# Shaping a minibinder for a response regulator

How does a small protein grip a surface that is both oily and charged? Covering hydrophobic side chains releases water, but covering a charge can be costly unless it finds a partner. The target here, a response regulator or possibly one domain of it, mixes both kinds of chemistry across its helices and the edge of a sheet.

The target sequence: MTRVMIVDDSEESRLLLKDFLLAHNHDVVGEASDGIEAIEKYYSIKPELIFLDLVMPNLDGLSVLKKIRSQDHSSKIIVITGNDDQNIFNECTKLGVLAFLIKPFNLNDVLDIIYFSNEITLMK

The starting binder, with four helices and 76 residues: SDEEYEKVFKKLFERAKTPQIIKSLIYILIKKLNEFGEDFDAEEVMSKAEKMSDEELREIILILMARLLKELKKNN

The predicted pose of the binder on its target:
Amino acid sequence: MTRVMIVDDSEESRLLLKDFLLAHNHDVVGEASDGIEAIEKYYSIKPELIFLDLVMPNLDGLSVLKKIRSQDHSSKIIVITGNDDQNIFNECTKLGVLAFLIKPFNLNDVLDIIYFSNEITLMK
Amino acid sequence: SDEEYEKVFKKLFERAKTPQIIKSLIYILIKKLNEFGEDFDAEEVMSKAEKMSDEELREIILILMARLLKELKKNN
Repeated sequence: MTRVMIVDDSEESRLLLKDFLLAHNHDVVGEASDGIEAIEKYYSIKPELIFLDLVMPNLDGLSVLKKIRSQDHSSKIIVITGNDDQNIFNECTKLGVLAFLIKPFNLNDVLDIIYFSNEITLMK
Repeated sequence: SDEEYEKVFKKLFERAKTPQIIKSLIYILIKKLNEFGEDFDAEEVMSKAEKMSDEELREIILILMARLLKELKKNN
């Protein structure tokens, strides 16, 4: 069971991902619909895993990612975007994201990424 | 044990069948290898991976898993 926060300005997209994660034994401990809310909730909730949509109003997801990484290098972040721009991909890779998912993506792929990360992280 | 790691690797490899999952597994493996002192440039590796076929990338997964197993054996 992974403590998850979902950051996406689409209520429909958040609900779909939330219901899917809960059905597969992951705990959705927070949601945010814009970048400012995301940063505030990140500090109060301290989630283990963050799903972060890069395209949002007010403060975009790349700015949120940079803010989080200025203080925390250990939280797991899965980036979701409709944009396959190589510069954005490279920037996210530098900032240490767990995965970079381009819309549309298969929700079952999310489960596989979580599984890979959890299994490999435990190897010592 | 080494056998337990090999069983996990086999399961991970069998699940890595779609482009996004294959690439995510490569990223996770090189991050872990760098924790053991390898010197992969994640940005460079993932940029090259975008230009490769799924079958070529699955071969890279096998190579990375073999290197990780070697590192894990050193610590056990």

All structures and binding effects here are a prediction model's presumably sensible guesses, not measurements. Each design edits the current lead, initially the starting binder, and is compared with it. Residues numbered above 76 belong to the target, and the rest are the binder's unless stated otherwise.

## Val8Arg/Ala42Gln

Q: Val8 in helix 1 rests against Glu119 and Met123, while Ala42 in helix 3 grazes Thr93. What do longer, polar side chains do here?

A: Predicted affinity hardly moves, and the current lead stays. Arg8 forms a salt bridge and a backbone hydrogen bond with Glu119, and Gln42 meets Thr93. Competition from water may cancel their benefit.

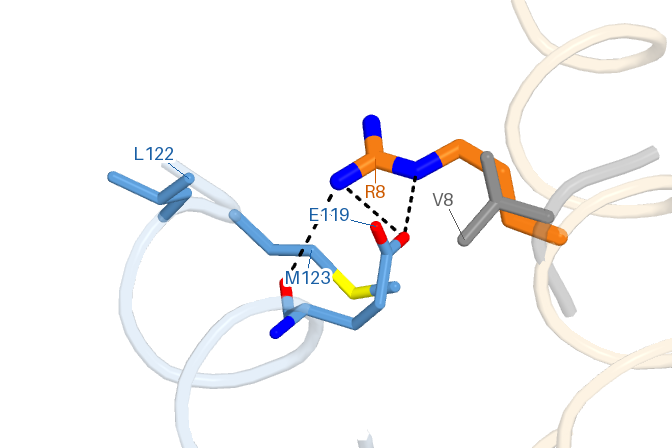
Val8Arg beside Glu119, Leu122 and Met123, with the old side chain gray, the new one orange and target residues blue. Each close-up shows one of several predicted models, with close polar atoms joined by dashes; the text counts only contacts that most of the models share.

## Phe9Trp/Ser24Leu

Q: Phe9 in helix 1 touches Met123, and Ser24 in helix 2 touches Ile113. What happens when both grow?

A: The predicted loss is large. No reliable bound arrangement emerges, so contacts cannot explain it, and neither edit can be singled out.

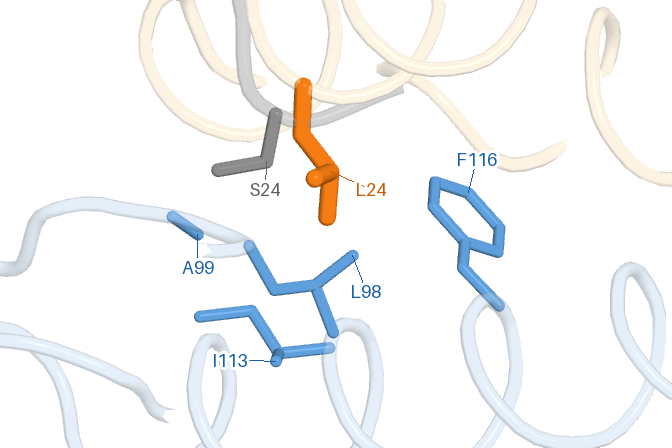
Ser24Leu with target residues Leu98, Ala99, Ile113 and Phe116.

## Lys32Val/Glu43Leu

Q: Lys32 in helix 2 lies against Ile120 and Met123 and hydrogen-bonds to the backbone of Thr121 and Met123. Glu43 in helix 3 contacts Asn90 and Lys94. What if both become hydrophobic?

A: Predicted affinity falls. Val32 touches Ile120 and Lys124, and Leu43 touches Asn90 and Thr93. Valine cannot reproduce lysine's hydrogen bonds, a plausible source of the loss.

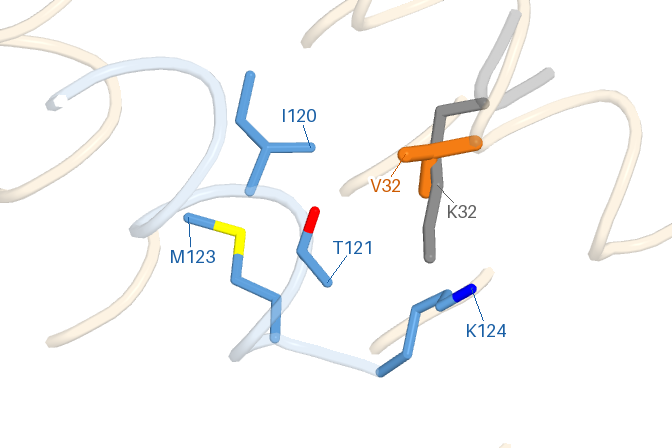
Lys32Val with target residues Ile120, Thr121, Met123 and Lys124.

## Ile21His/Tyr27Val/Leu29Met

Q: Along helix 2, Ile21 contacts Asp109, Ile113 and Phe116, Tyr27 leans on Val97 and Leu98 and hydrogen-bonds to the Val97 backbone, and Leu29 meets Ile120. How does replacing all three fare?

A: The computed effect is about neutral, and the edits are dropped. His21 hydrogen-bonds to Asp109 and Asp112, while Val27 and Met29 scarcely reach the target. New bonds may offset looser packing.

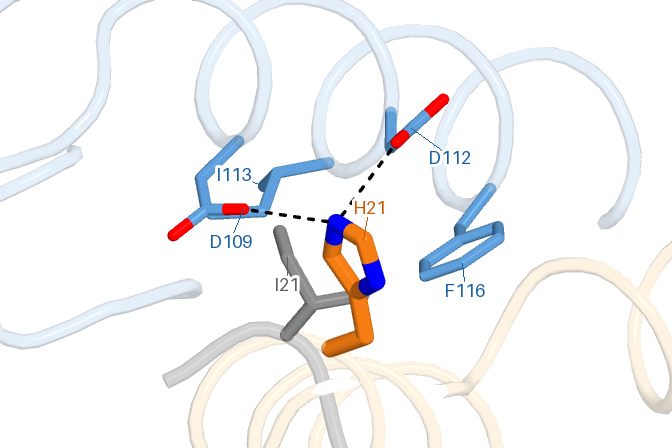
Ile21His among target residues Asp109, Asp112, Ile113 and Phe116.

## Ile28Trp/Met46Leu

Q: Ile28 in helix 2 nestles among Leu98, Phe116, Ser117 and Ile120, and Met46 in helix 3 touches Phe89. What follows from tryptophan and leucine?

A: Predicted affinity falls sharply. Trp28 lies against Ile120 and Met123, and Leu46 has no lasting target contact. The indole ring may be too big for isoleucine's niche, though losing Phe89 could also matter.

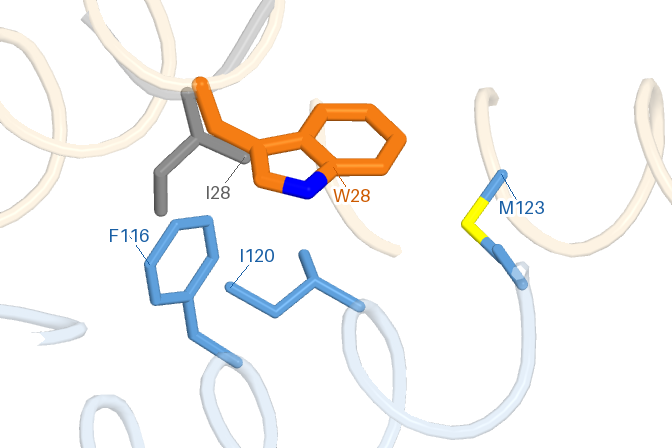
Ile28Trp near Phe116, Ile120 and Met123, with the old binder laid onto the new pose.

## Ser24Gln/Leu25Tyr/Glu43Leu

Q: Ser24 contacts Ile113, its neighbor Leu25 contacts Phe116, and Glu43 meets Asn90 and Lys94. What does this combination do?

A: It is computed to be unfavorable. Gln24 hydrogen-bonds to the Phe100 backbone, Tyr25 stays on Phe116, and Leu43 meets Phe89. However, Ile21 leaves Phe116 and Ile28 leaves Leu98, suggesting that added bulk disturbs the seating of helix 2.

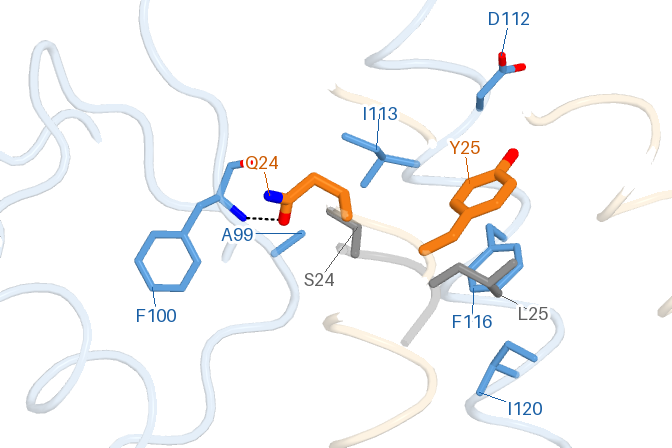
Ser24Gln/Leu25Tyr with target residues including Phe100, Ile113 and Phe116.

## Arg15Phe

Q: Arg15 in helix 1 lies against Asp112, Tyr115 and Phe116, forming a salt bridge with the aspartate. How does an aromatic ring compare?

A: It brings a large predicted loss. Phe15 touches the same residues but cannot form the salt bridge. With no other edit present, this points to the charge pair as important.

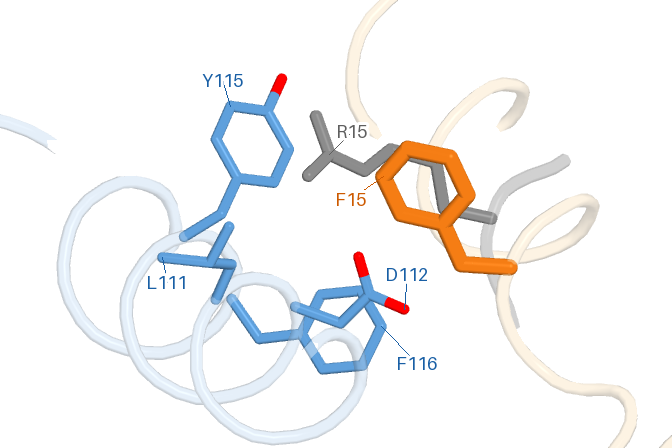
Arg15Phe beside target residues Leu111, Asp112, Tyr115 and Phe116.

## Tyr27Leu/Glu43Leu

Q: Tyr27 contacts Val97 and Leu98, with a hydrogen bond to the Val97 backbone, and Glu43 rests on Asn90 and Lys94. What if both become leucine?

A: Predicted affinity rises, and this becomes the current lead. Leu27 only brushes Thr93, Val97 and Leu98, while Leu43 keeps glutamate's neighbors. The contacts offer no clear explanation, and Glu43Leu also appears in losing designs, so the credit belongs to the pair.

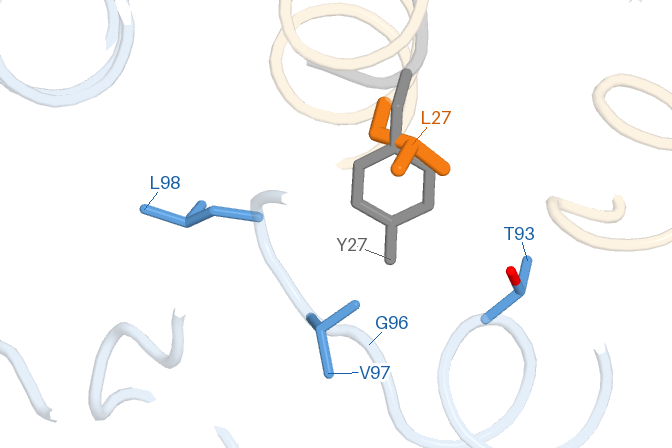
Tyr27Leu with target residues Thr93, Gly96, Val97 and Leu98.

## Ile21Ala

Q: In the current lead, Ile21 touches Asp109, Asp112, Ile113 and Phe116. What happens when its side chain shrinks to a methyl group?

A: The result is a predicted gain, and the edit is carried forward. Ala21 touches only Phe116, but Arg15 settles against Asp112, Thr18 regains a hydrogen bond to Asp109, and Gln20 contacts Asp109. Removing oily bulk may give polar partners better access to the aspartates.

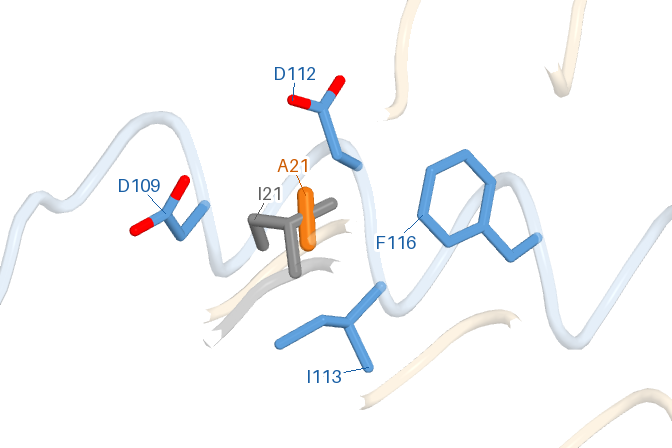
Ile21Ala among target residues Asp109, Asp112, Ile113 and Phe116.

## Ser24Ala

Q: Ser24 sits against Ile113. Does its hydroxyl matter?

A: Predicted affinity is essentially unchanged, so serine stays. Ala24 keeps the Ile113 contact. Given the losses in designs containing leucine or glutamine here, small size may matter more than polarity.

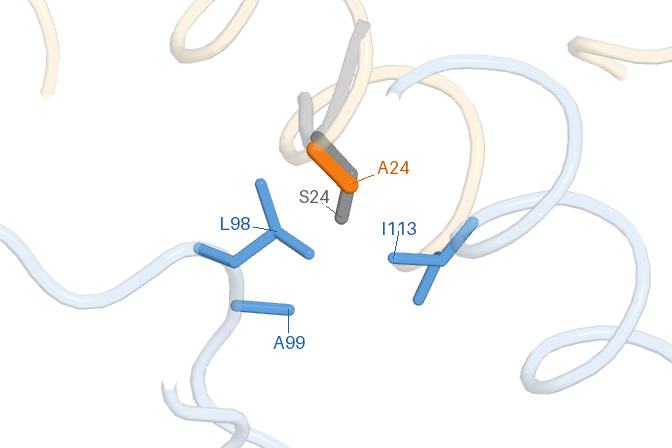
Ser24Ala beside target residues Leu98, Ala99 and Ile113.

## Lys31Gln/Leu43Val/Ile60Lys

Q: Lys31 in helix 2 hydrogen-bonds to the Gly96 backbone and sits near the target's Arg69. Leu43 touches Asn90 and Lys94, and Ile60 in helix 4 has no consistent target contact. How do the three edits fare together?

A: They are computed to be favorable, and all enter the current lead. Gln31 hydrogen-bonds to the Val97 backbone, Val43 adds contact with Thr93, and Lys60 remains off the interface. Relief of repulsion from the target's Arg69 is a plausible contributor, but no design isolates it.

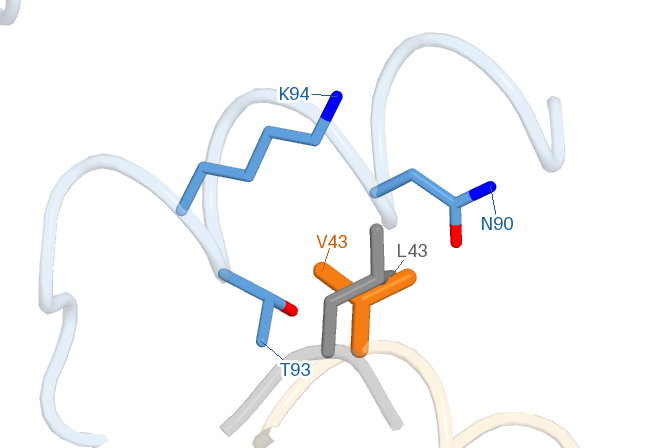
Leu43Val with target residues Asn90, Thr93 and Lys94.

## Arg15Trp

Q: Arg15 still pairs with Asp112 and lies along Tyr115 and Phe116. What does the largest aromatic side chain do in its place?

A: Predicted affinity drops steeply. Trp15 touches Asp112 and Phe116 but loses Tyr115 and the salt bridge. As with phenylalanine, a ring seems a poor substitute for the charge.

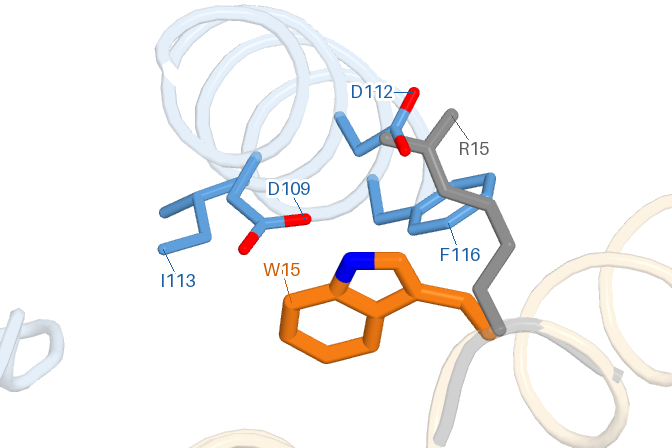
Arg15Trp near Asp109, Asp112, Ile113 and Phe116, with the old binder laid onto the new pose.

## Arg15Met/Leu25Tyr/Leu72Arg

Q: Arg15 pairs with Asp112, Leu25 touches Phe116, and Leu72 in helix 4 rests on Met123 and Lys124. What comes of changing them together?

A: A large predicted loss follows. Met15 touches Asp112 and Tyr115 without a salt bridge, Tyr25 adds Ile113, and Arg72 keeps only Met123. The missing charge pair is again a likely cause, although Leu12 also slips off Glu119 and Ile120.

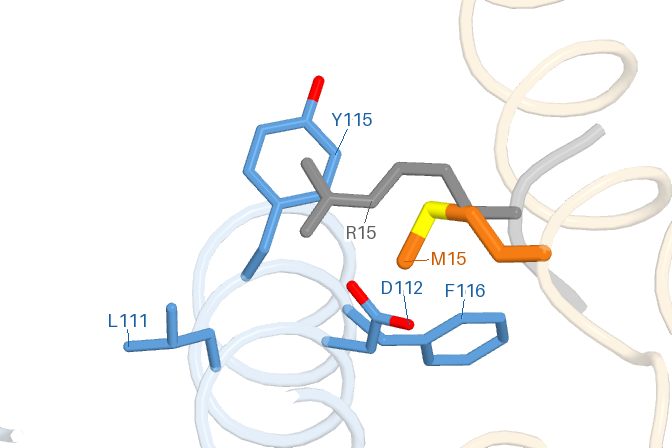
Arg15Met beside target residues Leu111, Asp112, Tyr115 and Phe116.

## Ile28His/Val43Ser

Q: Ile28 sits among Leu98, Phe116, Ser117 and Ile120, while Val43 meets Asn90, Thr93 and Lys94. What if both turn polar?

A: Predicted affinity falls. Both keep their neighbors, and His28 even hydrogen-bonds to Ser117. That bond may not repay the cost of burying a polar ring in oily surroundings, and Ser43 may share the blame.

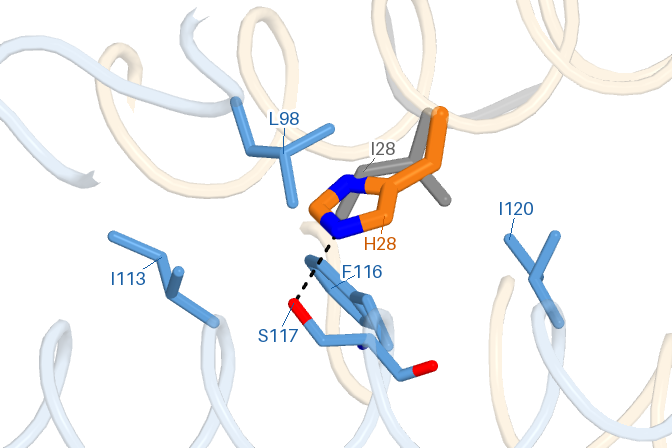
Ile28His among target residues Leu98, Ile113, Phe116, Ser117 and Ile120.

## Glu50Asn

Q: Glu50 in helix 3 makes no persistent contact with the target. What does a shorter, neutral side chain change?

A: Predicted affinity holds about level, and the edit is left behind. Asn50 just grazes Phe89, probably too lightly to matter.

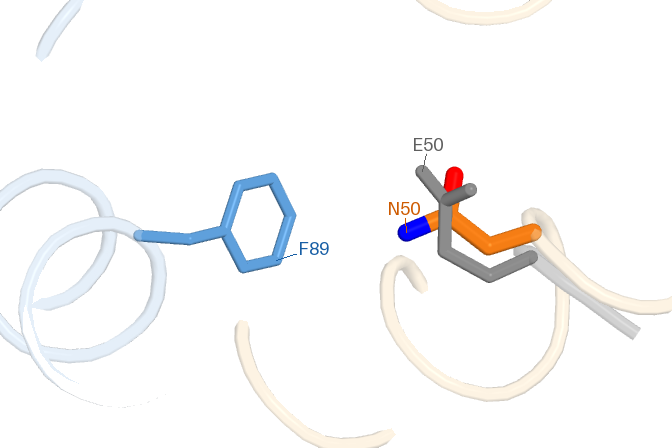
Glu50Asn with target residue Phe89.

## Arg15Trp/Gln31Tyr/Lys32Val

Q: Arg15 pairs with Asp112, while Gln31 and Lys32 hydrogen-bond to the backbone of Val97 and Met123, respectively. How do more hydrophobic replacements fare?

A: They are computed to be strongly unfavorable. The binder shifts, with Trp15 hydrogen-bonding to Asp109, Tyr31 touching Leu98, and Val32 meeting Phe116 and Ile120. The original polar links are gone, and they may be what holds the helices in register.

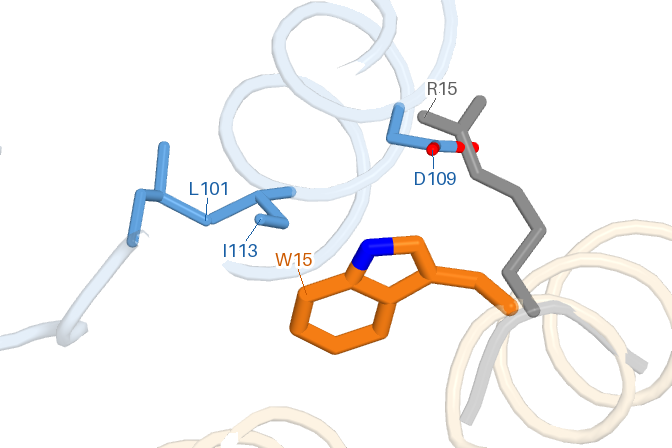
Arg15Trp near Leu101, Asp109 and Ile113, with the old binder laid onto the new pose.

## Lys11Arg

Q: Lys11 in helix 1 only skims Tyr115. What does arginine do with the same charge?

A: There is no appreciable predicted change, and the current lead stands. Arg11 hydrogen-bonds to Tyr115, perhaps merely replacing a bond to water.

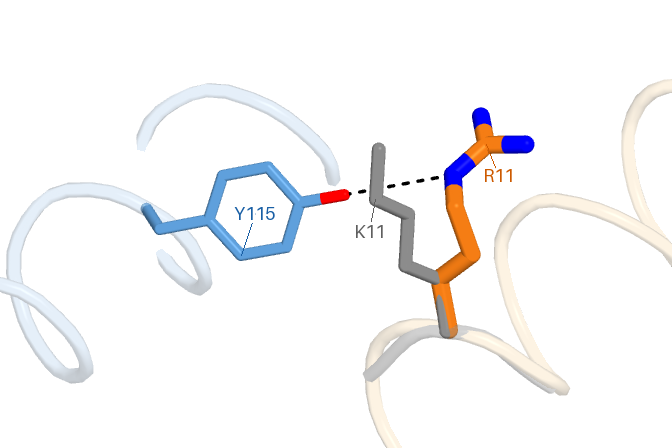
Lys11Arg with target residue Tyr115.

## The final design: Ile21Ala/Tyr27Leu/Lys31Gln/Glu43Val/Ile60Lys

The best design accumulates Tyr27Leu/Glu43Leu, then Ile21Ala, then Lys31Gln/Leu43Val/Ile60Lys. Its predicted gain over the starting binder is large, and its interface is modelled with confidence.

The final sequence: SDEEYEKVFKKLFERAKTPQAIKSLILILIQKLNEFGEDFDAVEVMSKAEKMSDEELREKILILMARLLKELKKNN

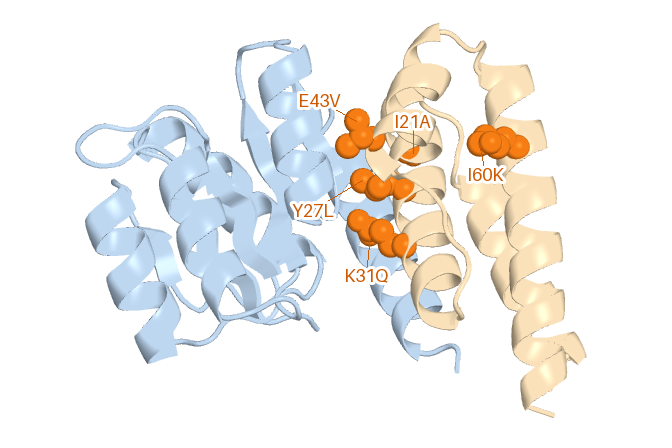
The final complex, with the target pale blue, the binder pale orange and side chains that differ from the start as orange spheres.

## What this target wants from a binder

The predictions favor a hydrophobic center, with Leu12, Leu25, Ile28 and Leu29 covering the target's Phe116 and Ile120, and Tyr5, Val8, Phe9 and Leu72 gathered around Met123. Position 28 appears to suit a medium aliphatic side chain, although tryptophan and histidine are only tried alongside other edits.

The clearest preference is for Arg15 opposite Asp112, since every design that replaces it suffers a large predicted loss. Nearby, the predictions favor alanine at position 21 and accept serine or alanine at 24. More tentatively, because the evidence comes from combined edits, they favor leucine at 27, neutral Gln31 and long Lys32 bonding to the target backbone, and a compact hydrophobic residue at 43.

They argue against trading the salt bridge for hydrophobic contact, crowding the binding face of helix 2, or burying polar groups in the oily center. Extra hydrogen bonds around the rim bring little predicted benefit.